# Shaping a minibinder for an Acari L-dopachrome isomerase

The target is L-dopachrome isomerase from Acari, the mites and ticks, and the sequence shown may be one domain of it.

Target sequence: MPVFVVNTNVKDVPKDFKQLATEAVAKSLGKPVSYVAVQVNAGQNLSFGGTDEPAALCDLTSIGALSVESNKKHSKALMNLLEKQLGVSSQRVYISFHNLNKADIGFSGTTFDDLM

Starting design, a 94-residue helical minibinder: SNLEFSEEGIEKFIEAVKEGSGQEFSREFYEEVFRIMLDYARRNPEKGLTVDKVIERARLHYIIQKDYLRKLKDKGIPLEDIEKEAIEDLKMVL

Folding the sequences together gives this model.
Amino acid sequence: MPVFVVNTNVKDVPKDFKQLATEAVAKSLGKPVSYVAVQVNAGQNLSFGGTDEPAALCDLTSIGALSVESNKKHSKALMNLLEKQLGVSSQRVYISFHNLNKADIGFSGTTFDDLM
Amino acid sequence: SNLEFSEEGIEKFIEAVKEGSGQEFSREFYEEVFRIMLDYARRNPEKGLTVDKVIERARLHYIIQKDYLRKLKDKGIPLEDIEKEAIEDLKMVL
């Protein structure tokens, strides 16, 4: 169930970015790759600190595996991915972390409370 | 108890996993996965899991894994290696 959304003003996103992001999220959260969804919105009209240089605004949603300490690890891992793959400095990325309850995520006509 | 490994239970479980995953695995895989999930239910009595709820959770889990496990098969990965990875993935989400 982890969902990673990347909004960036970078226009050219590598074709394998979704696969690499899926693997990075799965490894960082300790979740199977089959549970991860990734969305990338390239070429977005956004600014960071009042400028238009490469930047990214991200969301990472998960049922657990998010805490003060683990989010520092996730931030480091995902910002390294964004820098290597998109050329976005970690100094120009915000990642919002969303820790949800099992009942707050729908799947297959029910919620993850029925799954986990 | 409700959560005992039974012949009726394993047959329902196999049907559910086949339906969810869209493919067939070894008998040994089905038995191991069923035992893991029954053990999880016994160790977490506050969750109120019956055998039928265990079976439904397995079906949903293998719906989630369906396309990924199919991709591994299409890459030519041997069934026994696919089954090992699927079991490790199950343990990650339990």

The site joins two stretches of the target: a loop and short helix from G30 to Y35, and the C-terminal region from K102 to M116. All structures and binding outcomes here are predictions, with no measured affinities behind them.

Every mutation is in the binder. Each trial is compared with the parent, the best design up to that point.

## Helix 4 and the target's P32 loop

What does M92->Q do to the starting design? It is predicted to impair binding. The methionine lies against the target's K31 and P32, whereas glutamine keeps only P32. A polar amide is probably a poorer partner than methionine for a proline ring and the hydrocarbon stem of a lysine.

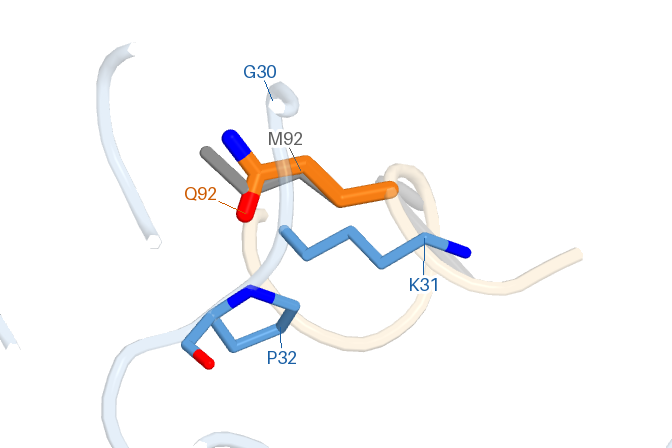
M92->Q beside the target's G30, K31 and P32, with the old side chain gray, the new one orange and target residues blue. Each close-up shows one of several predicted models, with close polar atoms joined by dashes; the text goes by what most predictions agree on, which may be fewer bonds.

How does V93->N fare, one residue along? Predicted binding is greatly impaired. Valine sits among the target's P32, Y35 and M116, and with asparagine the binder cannot be placed reliably. This largely nonpolar spot seems ill suited to an amide that needs hydrogen-bond partners.

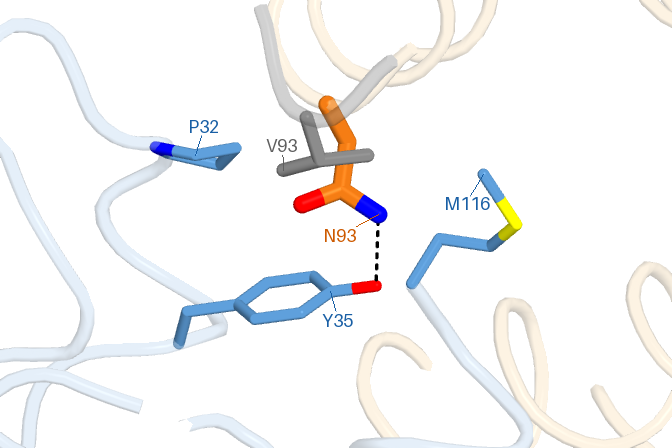
V93->N with the target's P32, Y35 and M116.

And D89->S? This mutation is predicted to improve binding greatly, and the variant becomes the parent. Both side chains touch the target's P32, but a small neutral hydroxyl plausibly costs less to shield from water than a carboxylate.

Contacts also shift on the binder's helix 3. H61 now touches the target's L115 and hydrogen-bonds to its backbone, R57 trades a backbone bond to M116 for one to D114, and Q65 loses its bond to S34.

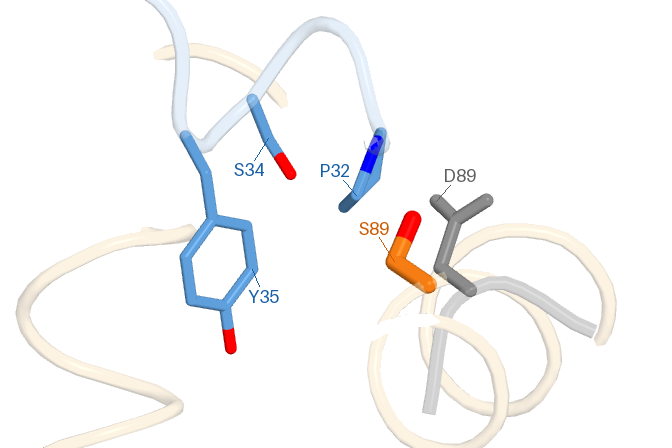
D89->S near the target's P32, S34 and Y35.

What happens with E88->K, next door? The prediction is that it impairs binding severely. Neither side chain touches the target steadily, so direct contacts offer no explanation. Elsewhere, the binder's H61 lets go of L115 and K47 loses a backbone bond to M116, while Q65 regains S34 as a hydrogen-bond partner. Removing an acid from this helix is evidently no general recipe.

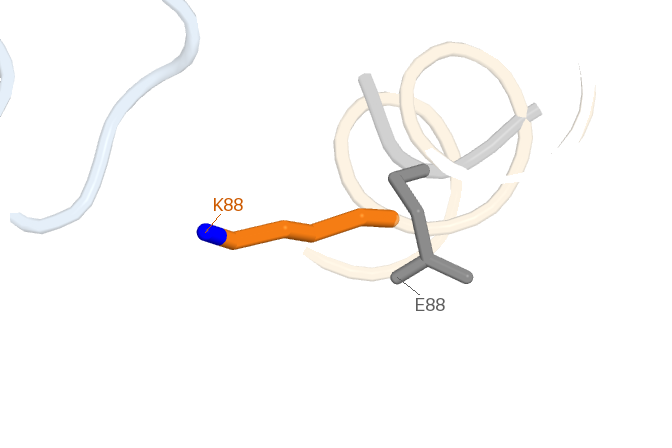
E88->K, with no target residue near enough to be drawn.

## Helix 3 and the target's Y35 and L115

What comes of L60->K + V93->T? The pair is predicted to impair binding heavily, leaving no dependable model of the complex. In the parent, L60 meets the target's L115, and V93 meets P32 and Y35. Both mutations put polar groups into nonpolar contacts, a likely cost, though their shares cannot be separated.

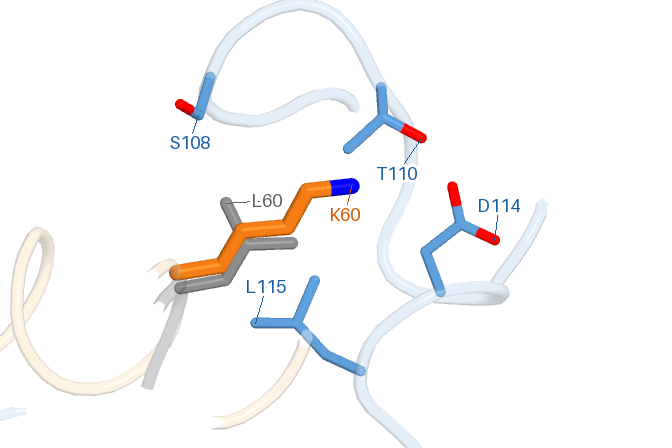
L60->K, laid onto the parent's pose, with the target's S108, T110, D114 and L115.

How about H61->V + K71->T? Modelled binding is much impaired. Histidine hydrogen-bonds to the target's Y35 and to the backbone of L115, while valine can make neither bond and only grazes those residues. The binder's Q65 also leaves S34. Position 71 has no steady target contact before or after, so suspicion falls on position 61, without proof.

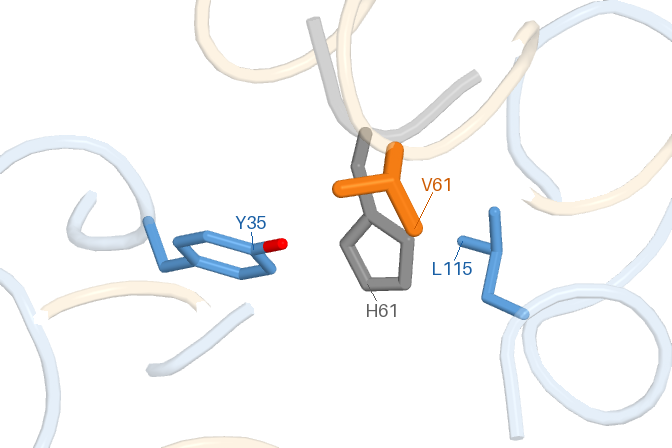
H61->V beside the target's Y35 and L115.

Where does K47->E + H61->L lead? It is expected to impair binding sharply, and the binder's placement becomes uncertain. The loop residue K47 lies near the target's like-charged K102, so glutamate might look attractive. Yet lysine also donates a hydrogen bond to the M116 backbone, which glutamate cannot, and leucine lacks histidine's polar ring. Either loss could matter.

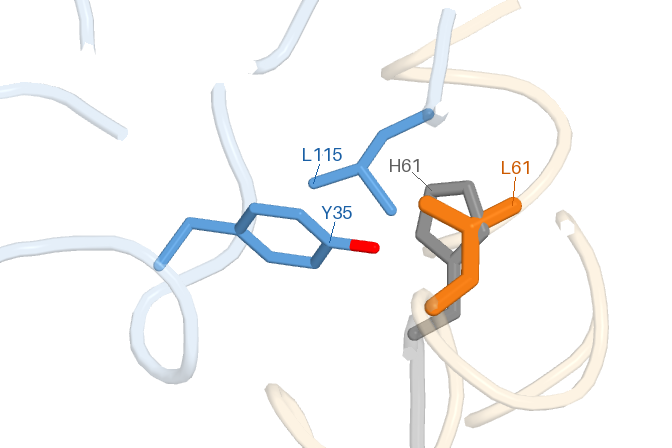
H61->L with the target's Y35 and L115.

What is the effect of R57->K + H61->P? Together they are predicted to impair binding greatly, and no trustworthy arrangement emerges. Arginine bonds to the backbone of the target's D113 and D114 and rests against D114 and L115. Lysine keeps the charge but lacks the broad guanidinium group that suits such bridging. Proline removes histidine's bonds and may also distort helix 3.

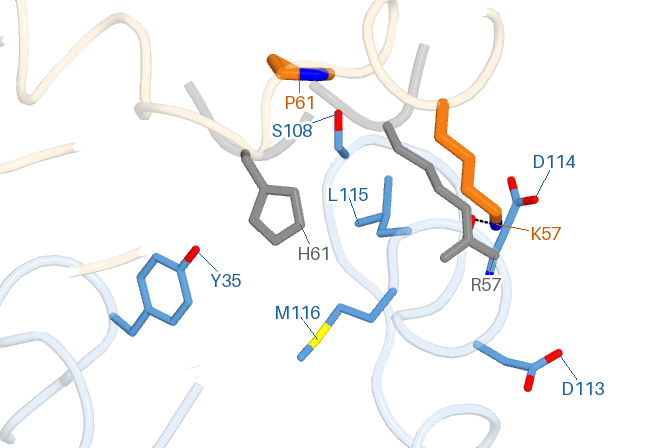
R57->K + H61->P with the target's Y35, D113, D114, L115 and M116.

And when the pair is H61->L + Y68->I? The calculation again finds binding badly impaired, with no settled position for the binder. Besides the histidine's bonds, this variant gives up the ring that covers the target's V33 and S34. Every replacement of H61 has removed its polar ring and fared poorly, which suggests a need for it, although none was tested alone.

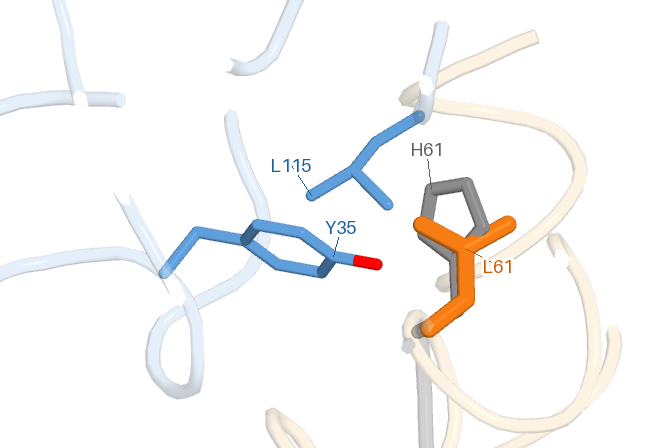
H61->L beside the target's Y35 and L115.

## Around the target's C-terminal residues

What does L94->Y do at the binder's tip? It is predicted to impair binding substantially. Leucine only brushes the target's L115, whereas tyrosine lies against it and bonds to its backbone. However, the binder's H61 loses its hold on L115, R57 moves a backbone bond from D114 to L115, and Q65 bonds to S34. The new contact may displace more useful ones.

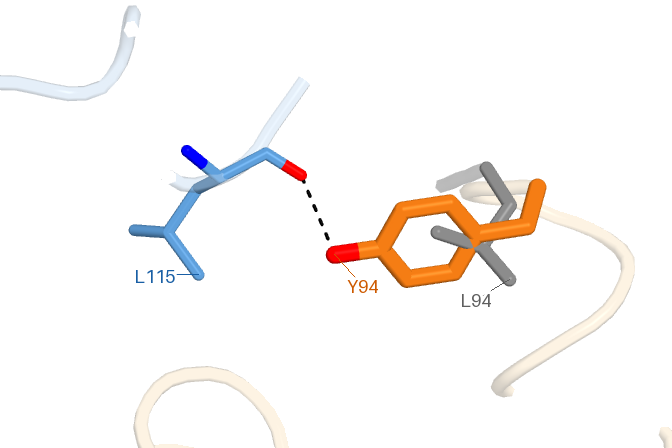
L94->Y next to the target's L115.

How does I64->M turn out, in the middle of helix 3? Computed binding is strongly impaired. Both residues touch the target's Y35, F107, F112 and L115, so the difference may lie in shape, with flexible methionine fitting less snugly than branched isoleucine. The binder's K47, R57 and H61 each lose a backbone bond to the target's tail, and new bonds from Y40 to M116 and Q65 to S34 apparently do not compensate.

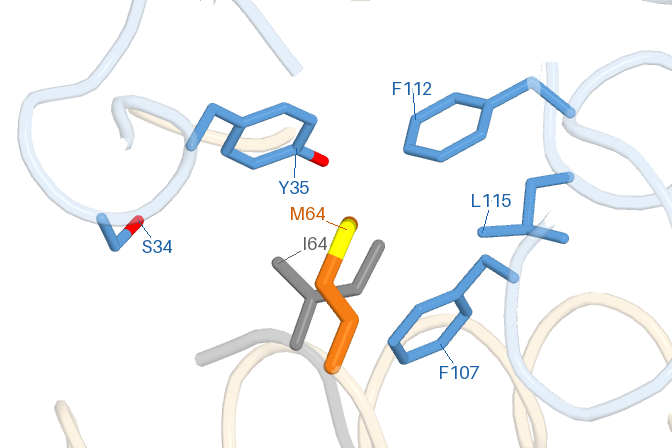
I64->M among the target's S34, Y35, F107, F112 and L115.

What follows from G20->A + Y40->F? The pair is predicted to improve binding, and both mutations join D89->S in the new parent. Position 20, in helix 1, has no steady target contact, and position 40, in helix 2, only skims the target's M116 with either ring. The contacts leave the gain unexplained. Alanine may steady its helix, or losing the hydroxyl may help the binder's own packing, but neither mutation can be credited alone.

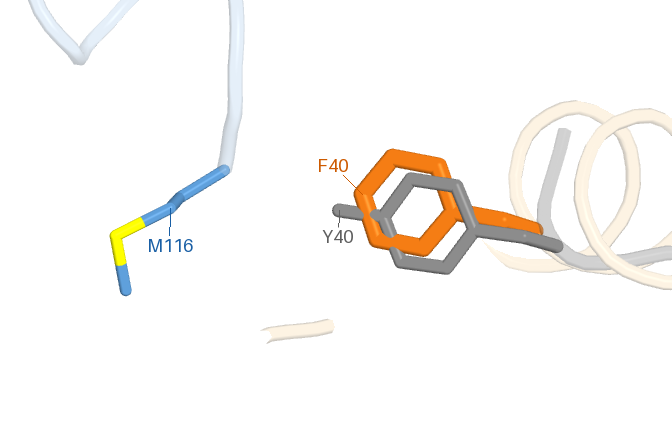
Y40->F near the target's M116.

## Helix 3 and its neighbours across both target stretches

What happens with Q65->G? Glycine is predicted to impair binding. In this parent, glutamine lies against the target's S34 and Y35 and hydrogen-bonds to Y35. Glycine keeps only a faint touch on S34, and it may loosen the helix too.

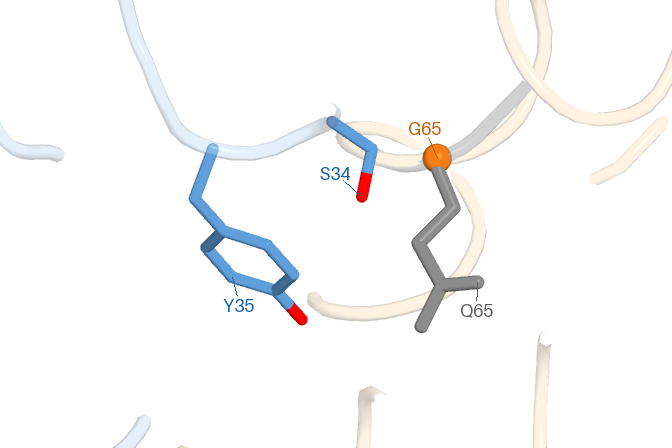
Q65->G beside the target's S34 and Y35.

And L60->I, a change of branching? The modelled effect is to impair binding. Isoleucine keeps the target's L115 and also reaches F107 and S108, while the binder's R57 gains a salt bridge to D114 and contact with L115. Meanwhile R57 loses its D113 backbone bond, K47 switches from M116 to D113, and Q65 loses its bond to Y35. Leucine's shape seems to support the better arrangement, despite its narrower reach.

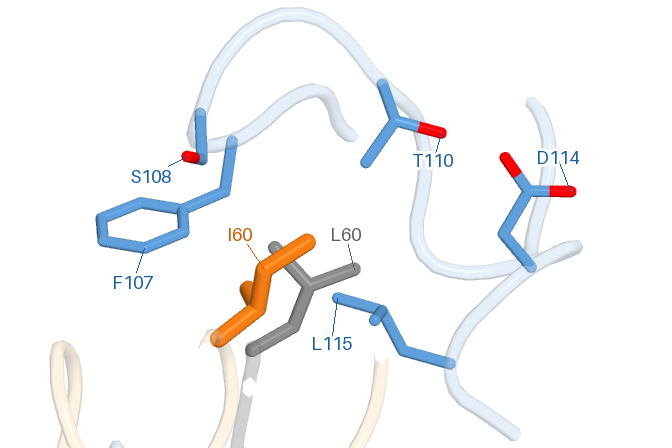
L60->I with the target's F107, S108, T110, D114 and L115.

How does Q65->E compare with the parent? It is predicted to impair binding greatly. Glutamate touches and bonds to the target's S34 but abandons Y35. The binder's H61 also releases L115, although R57 now touches L115 and L60 touches D114. With the glycine result, this suggests that the position benefits from a neutral side chain that reaches Y35.

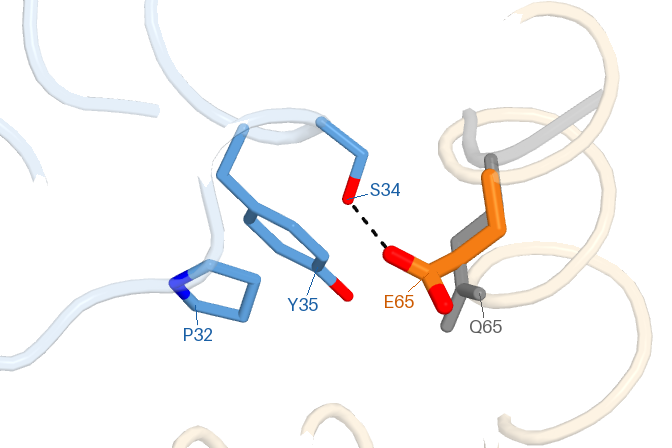
Q65->E near the target's P32, S34 and Y35.

What about K47->N + I64->V? Predicted binding is severely impaired, and the complex cannot be modelled with confidence. Asparagine removes the like charge near the target's K102 but may be too short to reach the M116 backbone. Valine offers less bulk to Y35, F107 and F112. That would fit a need for isoleucine's exact shape, but the pairing leaves the cause open.

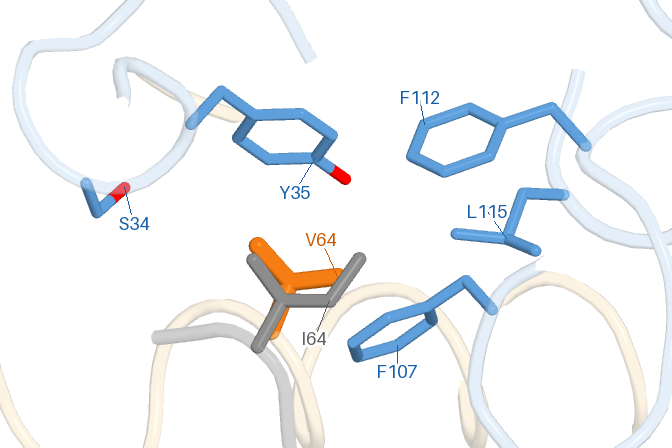
I64->V among the target's S34, Y35, F107, F112 and L115.

What results from Y68->H + V93->I? Binding is predicted to stay about the same, so the parent is kept. Histidine covers the target's V33 and S34 as tyrosine does, and isoleucine retains valine's contacts with P32, Y35 and M116. Keeping a ring at 68 and a branched hydrocarbon at 93 appears sufficient, though opposing effects could cancel.

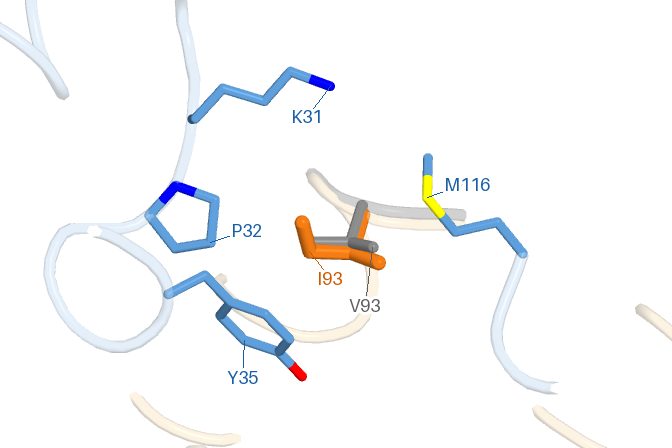
V93->I with the target's K31, P32, Y35 and M116.

## The whole interface

The best design carries G20->A + Y40->F + D89->S. Its complex is modelled with confidence, and it is predicted to bind far better than the starting design.

Final sequence: SNLEFSEEGIEKFIEAVKEASGQEFSREFYEEVFRIMLDFARRNPEKGLTVDKVIERARLHYIIQKDYLRKLKDKGIPLEDIEKEAIESLKMVL

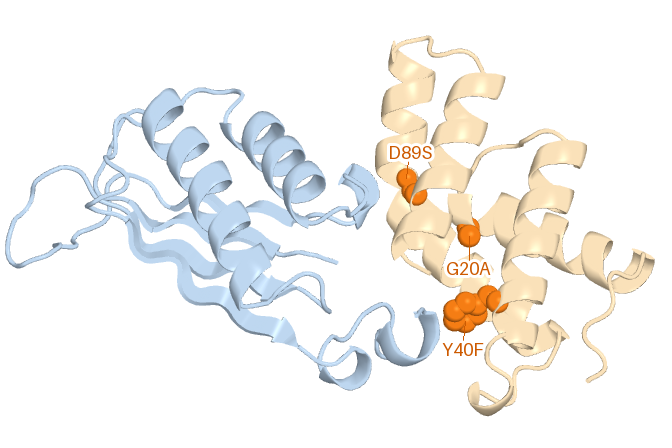
The final complex, with the target pale blue, the binder pale orange and side chains that differ from the start as orange spheres.

What does this target want from a binder? The predictions favor a closely fitted nonpolar centre: I64 against the target's Y35, F107 and F112, flanked by L60 on L115 and I63 on F107. Over the target's P32, they favor small, neutral serine at 89, methionine at 92, and valine or perhaps isoleucine at 93. A ring at 68 appears to suit V33 and S34.

Around that centre, they favor polar side chains with specific partners. The binder's Q65 bonds to Y35, H61 links Y35 to the L115 backbone, and R57 and K47 hold the backbone of the target's tail. The evidence for those last three comes only from paired mutations.

The predictions argue against acids at 65 and 89, amides at 92 and 93, lysine at 88, tyrosine at 94, and reshaping 60 or 64. Added contacts appear to be a poor bargain when they disturb the existing hold on the target's Y35 and C-terminal backbone.